Scientist: The target is a SnoaL-like polyketide cyclase from Mycobacteriaceae, possibly just one domain of it. The site spans several strands and their neighboring loops and helices.

Target: MMNKPSTPMLYEFELINEAKAQSDAELSELADKICELFTEDVVLEDTSTDDRVKGSQQLHAYVMGLFGPYSNVRIEPTEVIDSVENKVSTMLIEISGDHTGDLYGYPATGRRVKFPAVAIYRCNDDCTKVRHETLAYDTGYIIEQIKN

Starting minibinder, 76 residues: MSPLEELREAWREFSGEFGLEDMLEDPDALEALAENLEKVLRRSAGELGYGAEYFARKARRLVRAIRAYLAEVRGQ

Predicted complex (target, then binder):
């Protein structure tokens, strides 16, 4: 079996797209599955909020916070660039969801939000898990879609 | 500051201490990252003044640093 650096996160996107999580309990179960795709000592840098996430427990909480404001989340990779020798994948992804919870202090509007993000994934040696992620997107672009 | 030193600083601000050396070993991947960041920036409220403190400022700095570095190493 040959894993590319993109393999764990492409599977993550399938999990997210199929989960159809509606409750906090369902989202927590999804977050558990997501965390299995990262090393226990993972570091995630969210450059958009200037957050640094360290370890599986913080990653679980991060996933809950990131997806909690939305329903019907979809993630589609539009560019995938694997640097196989360096165990790195860079992606351009399109994220969408219905604004059904509090987001950046704005109460739910029901509007569908759609935005691009750049991600950089660094894998473990066999590319079964991600050990470092940088995620970058523009919160202002999201806010413009939900302000009245 | 040299292009490489500026790239190191822009990278540290954007992605932390990890990963730049791997990207330097793959200039095509580094260039693709800059192109993808530009695609996000073109759709960004940062062009309209929103989000500049976190995403747009860091992303623009990194894109400029990547472009300057690649131009230098490619003799342009």
């Amino acid at each position: 079996m040959m894993n590319k650096p993109s393999t764990p996160m492409l599977y993550e996107f399938e999990l997210i797209n199929e989960a159809k999580a509606q409750s906090d309990a369902e989202l927590s179960e999804l977050a558990d599955k997501i965390c299995e795709l990262f090393t226990e000592d993972v570091v995630l840098e969210d450059t958009s909020t200037d957050d640094r996430v360290k370890g599986s427990q913080q990653l679980h909480a991060y996933v809950m916070g990131l997806f909690g404001p939305y329903s019907n989340v979809r993630i589609e990779p539009t560019e995938v660039i694997d640097s196989v020798e360096n165990k790195v994948s860079t992606m351009l992804i399109e994220i969408s969801g219905d604004h059904t919870g509090d987001l950046y202090g704005y109460p739910a509007t029901g509007r569908r939000v759609k935005f691009p993000a750049v991600a950089i994934y660094r894998c473990n040696d066999d590319c079964t898990k991600v050990r470092h992620e940088t995620l970058a997107y523009d919160t202002g672009y999201i806010i413009e879609q939900i302000k009245n | 500051m040299s292009p490489l030193e500026e790239l190191r600083e822009a990278w540290r601000e954007f992605s932390g201490e990890f990963g730049l050396e791997d990207m330097l070993e793959d200039p095509d991947a580094l260039e693709a990252l800059a192109e993808n960041l530009e695609k996000v920036l073109r759709r960004s409220a940062g062009e309209l003044g929103y989000g500049a403190e976190y995403f747009a400022r860091k992303a623009r700095r990194l894109v400029r640093a990547i472009r300057a570095y690649l131009a230098e190493v490619r003799g342009q």

Colleague: Every structure and every change in binding here is computed, not measured. Each round mutates the best design so far and is compared with it.

Scientist: True or false: with D26E, S44T and K58E, the binder is predicted to bind less well than the starting design.

Colleague: True, far less well. Binder loop residue 26 trades its hydrogen bond to target S83 for a salt bridge with R122. In helix 3, residue 44 loses its hydrogen bond to target D138, and in helix 4, residue 58 lets go of target T47 and D50. The pose shifts, and no single mutation can be blamed.

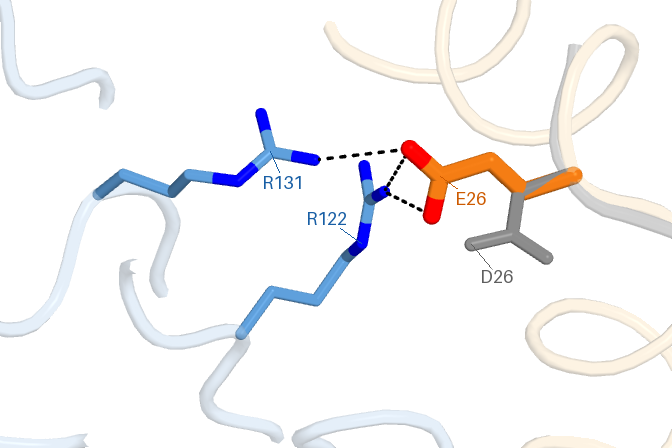
D26E near target R122 and R131, with the old binder overlaid on the new pose, the old side chain gray, the new one orange and target residues blue. These views use one predicted model apiece and draw its polar contacts as dashes; the discussion ignores those that don't recur across predictions.

Scientist: Weaker or stronger in the prediction: the binder with F18S, E25H and R43Y?

Colleague: Weaker. The binder's loop residue F18 rests against target H132, which serine only grazes. In helix 3, tyrosine keeps R43's contacts with target P116 and Y141 but loses the salt bridge to E94. Position 25, in helix 2, contributes little contact either way.

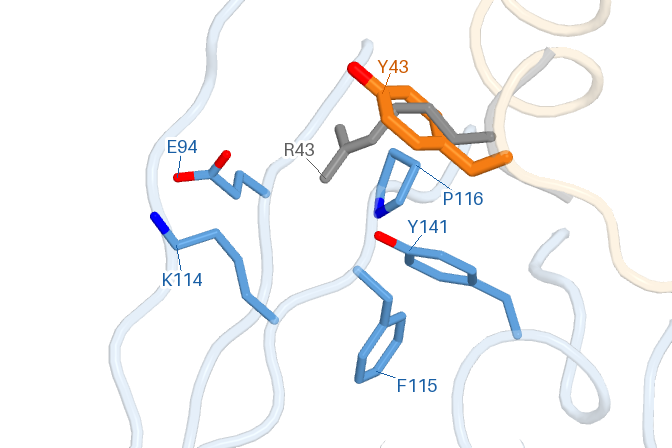
R43Y with target E94, P116 and Y141.

Scientist: Is R43S alone predicted to harm or help the complex?

Colleague: Harm it greatly. Serine hydrogen-bonds to target E79, but the contacts with E94, P116 and Y141 go and the pose shifts. The position probably needs a longer side chain.

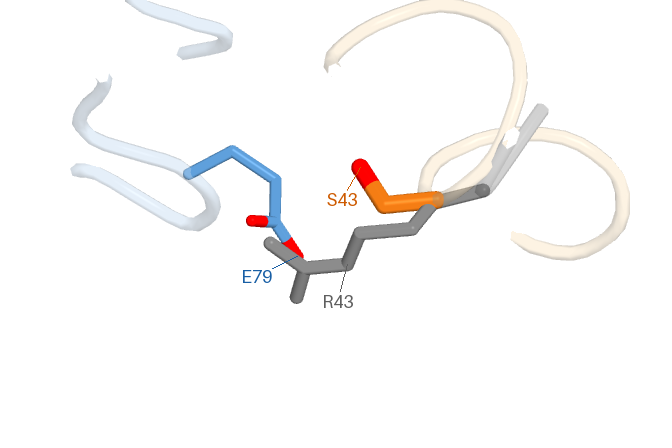
R43S with target E79, the old binder overlaid on the new pose.

Scientist: True or false: A32L lowers predicted binding.

Colleague: True, by a lot. Alanine and leucine both touch target I81 from helix 3, so the contacts don't explain it. There may be too little room for leucine.

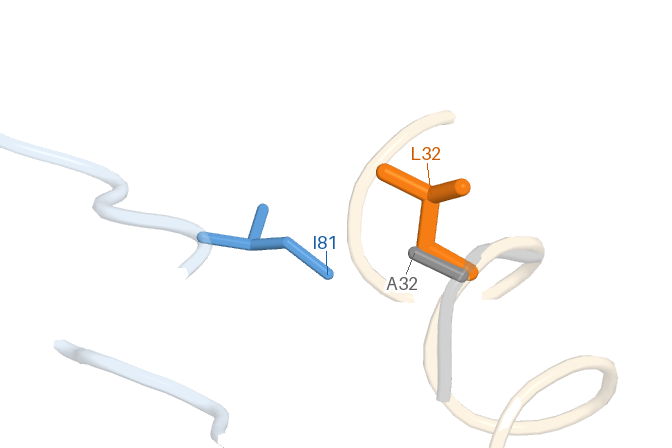
A32L beside target I81.

Scientist: Is modelled binding weaker or stronger with M23H?

Colleague: Much weaker. In helix 2, methionine lies against target T90, whereas histidine meets V88. Binder F14 and S15 also lose their packing against target T134. Histidine may fit this spot poorly.

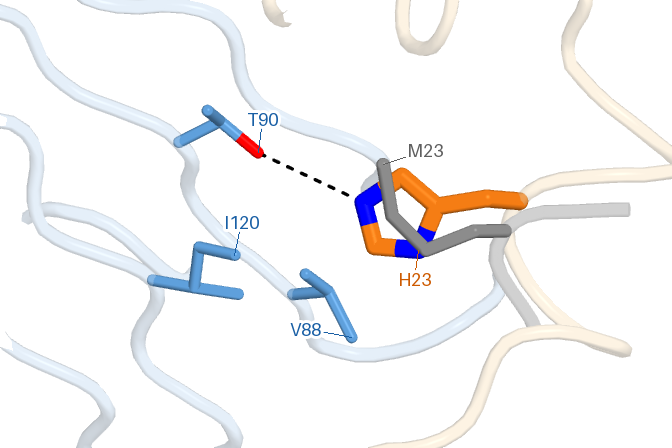
M23H among target V88, T90 and I120.

Scientist: Are S15F, F18Y and N36A computed to be harmful or helpful?

Colleague: Very harmful. In helix 1, phenylalanine gives up serine's hydrogen bond to target T134 and reaches V118 and I120. Y18 adds a hydrogen bond to target R52, and A36, in helix 3, touches E79 as well as L92. But the pose shifts, and binder F14 leaves target T47, T134 and A136. New contacts can come at the expense of old ones.

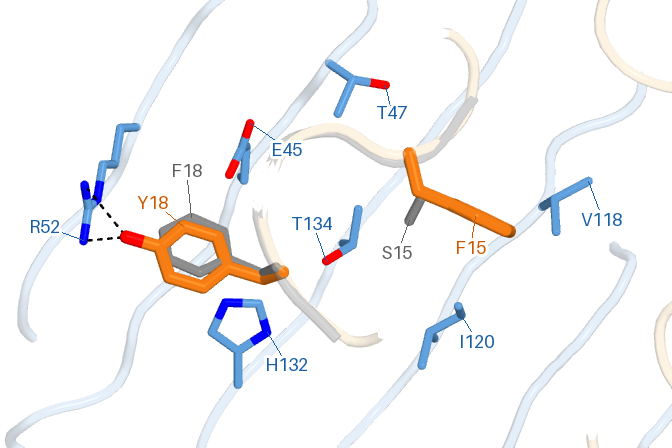
S15F and F18Y near target R52, V118, I120, H132 and T134, with the old binder overlaid on the new pose.

Scientist: True or false: with F18E, D22L and K39V, the binder is expected to hold the target less well.

Colleague: True, less well. Residue 18 loses target H132. In helix 2, leucine contacts target N86 and V88 but cannot keep D22's salt bridge to R122. In helix 3, valine retains target L92 but drops K39's salt bridge to E79. Any of these losses could matter.

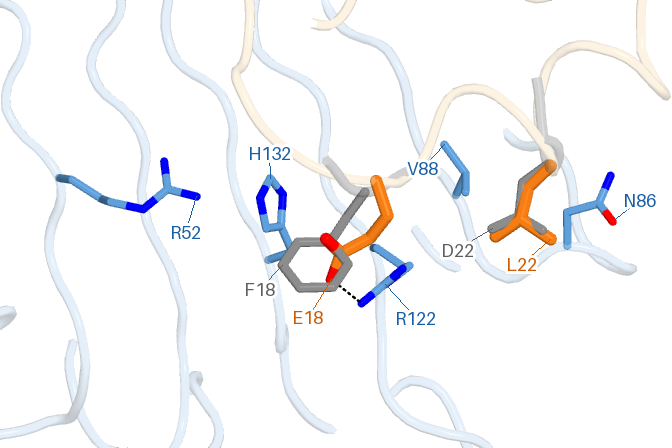
D22L and F18E near target N86, V88, R122 and H132.

Scientist: Weaker or stronger predicted binding with D22E alone?

Colleague: Far weaker. The salt bridge to target R122 survives, but contact with N86 goes, and binder A45 loses target D138 and E144. The extra carbon may nudge the binder out of place, so preserving charge is not enough.

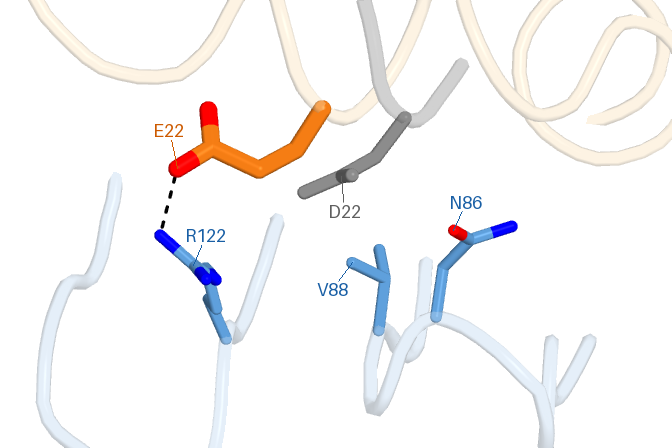
D22E with target N86, V88 and R122.

Scientist: Does the model find N36M harmful or helpful?

Colleague: Helpful, and it carries forward. Asparagine touches target L92, while methionine extends across E79, T90, M91 and L92. A flexible, nonpolar side chain probably covers these strands better than a short amide.

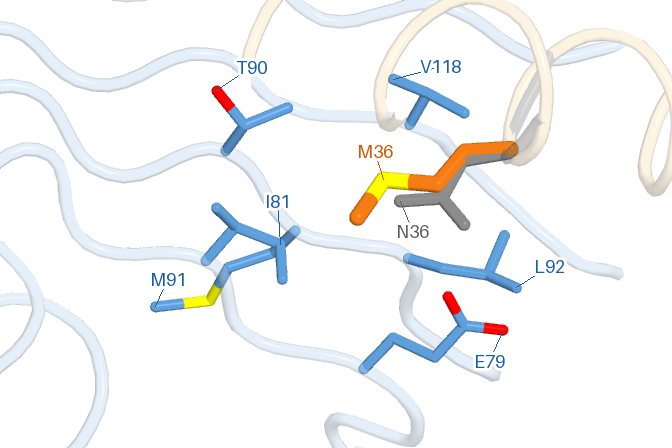
N36M with target E79, T90, M91 and L92.

Scientist: True or false: adding S15L, E47S and A52S leaves predicted binding below that of the best design so far.

Colleague: False; it binds better in the prediction, and all three join M36. Leucine keeps contact with target T134 without serine's hydrogen bond. Binder loop residue 47, previously without a steady partner, hydrogen-bonds to target E144. In helix 4, S52 hydrogen-bonds to target D138 and the Y141 backbone, where alanine only brushed the surface. Small hydroxyl groups plausibly suit this acidic patch, though the credit can't be divided.

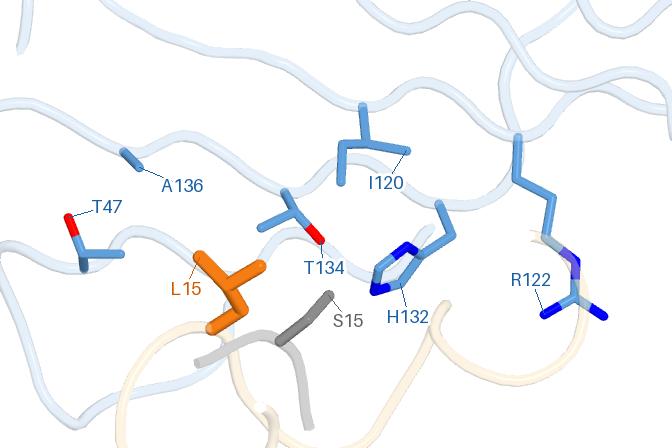
S15L near target T47, I120, T134 and A136.

Scientist: Weaker or stronger, as modelled, with L15F, V40T and S52M?

Colleague: Much weaker. Phenylalanine again reaches target V118 and I120, while binder L33 loses T90 and I120, perhaps through crowding. In helix 3, threonine only skims target P116, where valine sits snugly. M52 touches target P116, D138 and Y141 but forfeits serine's hydrogen bonds.

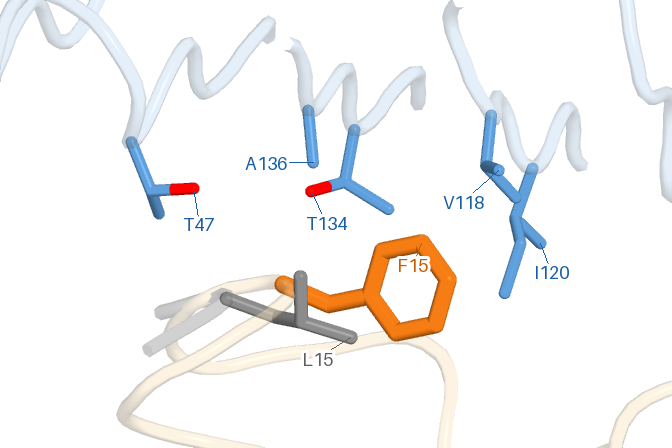
L15F with target V118, I120 and T134.

Scientist: Is D26N expected to be harmful or helpful?

Colleague: Neither; it is roughly neutral, so D26 stays. Both residues hydrogen-bond to target S83, suggesting that the charge is dispensable.

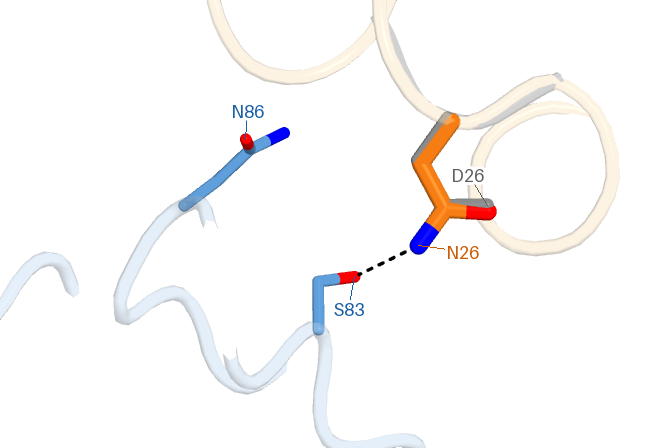
D26N with target S83 and N86.

Scientist: True or false: D22P, L33M and R43Y reduce predicted binding.

Colleague: True. Proline still touches target V88 and R122, methionine keeps leucine's helix 3 contacts with T90 and I120, and tyrosine stays against P116 and Y141. However, the salt bridges to target R122 and E94 disappear, along with R43's hydrogen bond to Y141. Proline could also strain helix 2.

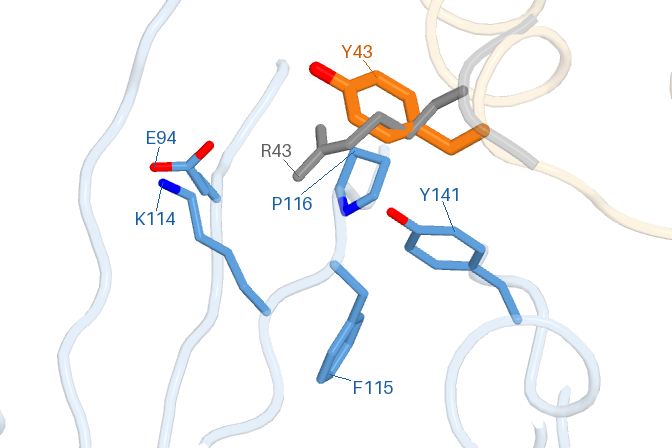
R43Y with target E94, P116 and Y141.

Scientist: Is computed binding weaker or stronger with F14L, R43L and G46A?

Colleague: Neither, so they aren't adopted. In helix 1, L14 keeps target A136 and meets T47 through a backbone hydrogen bond instead of packing. Loop position 46 has no steady partner before or after. L43 retains target P116 and Y141 without the E94 salt bridge, so that bridge seems optional, at least in this combination.

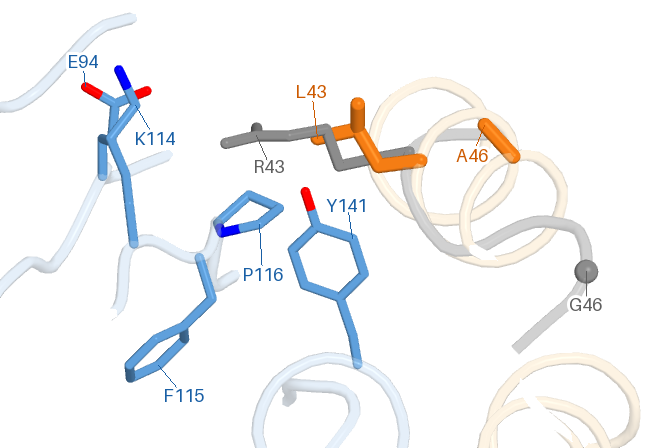
R43L and G46A near target E94, P116 and Y141.

Scientist: Would M23Y harm or help in the prediction?

Colleague: Neither, and M23 stays. In this design methionine only grazes target V88 and T90. Tyrosine hydrogen-bonds to T90 and touches I120, but binder E17 and D26 lose hydrogen bonds to target E45 and S83, which may cancel the gain. A ring as such is therefore unlikely to explain histidine's earlier result.

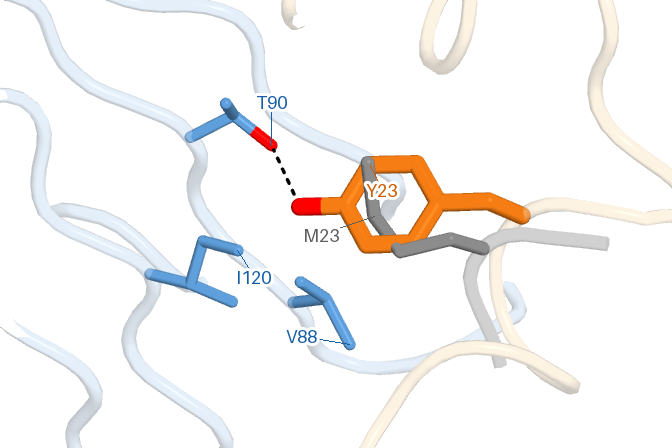
M23Y among target V88, T90 and I120.

Scientist: True or false: with L15H, D22Y and V40M, the modelled binder falls short of the best design so far.

Colleague: False; it is predicted to bind about as well, and nothing is adopted. Histidine only brushes target T134, loosening leucine's contact. Y22 loses the salt bridge but lies against target V88, R122 and H132, while M40 extends beyond P116 to A117 and V118. Broader packing may offset the losses.

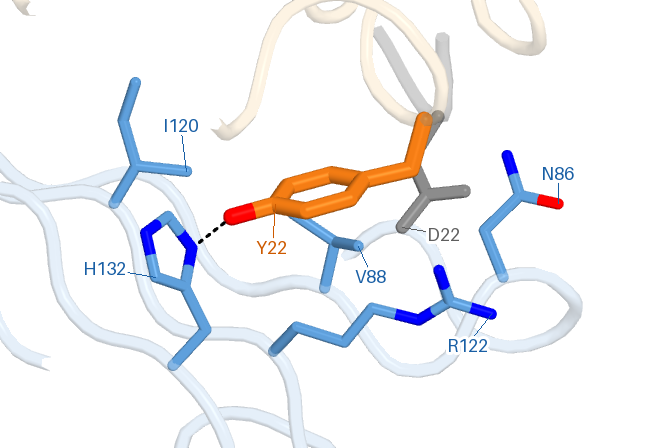
D22Y with target V88, R122 and H132.

Scientist: Which design is best overall?

Colleague: The one with S15L, N36M, E47S and A52S. Its predicted binding is far better than the starting design's, and its interface is modelled with confidence.

Final binder: MSPLEELREAWREFLGEFGLEDMLEDPDALEALAEMLEKVLRRSAGSLGYGSEYFARKARRLVRAIRAYLAEVRGQ

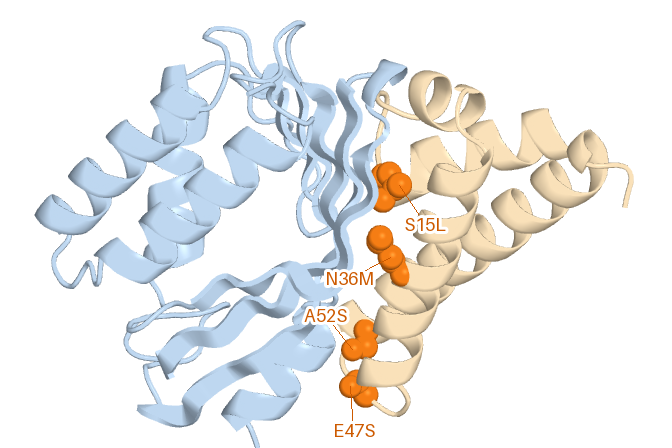
The final complex, with the target pale blue, the binder pale orange and side chains that differ from the start as orange spheres.

Scientist: So what does this target want from a binder?

Colleague: The predictions favor nonpolar coverage of its strands. Binder M36 on target T90, M91 and L92 is the one gain traced to a single mutation. Around it, binder L33, L37 and V40 cover target I120, V118 and P116, while F14, L15, F18 and F55 cover T47, T134, H132 and A136.

At the polar edges, they favor short hydrogen-bonding side chains: binder S44, S47 and S52 facing target D138 and E144, and aspartate or asparagine at 26 facing S83. Binder D22, K39 and R43 pair with target R122, E79 and E94, although tyrosine at 22 and leucine at 43 are tolerated in combinations. Position 43 seems to need enough length to reach target P116 and Y141.

The predictions argue against binder A32L, M23H, D22E and R43S, each very costly alone. Phenylalanine at 15, tyrosine at 43 and replacements for F18 also call for caution, though they appear only alongside other mutations.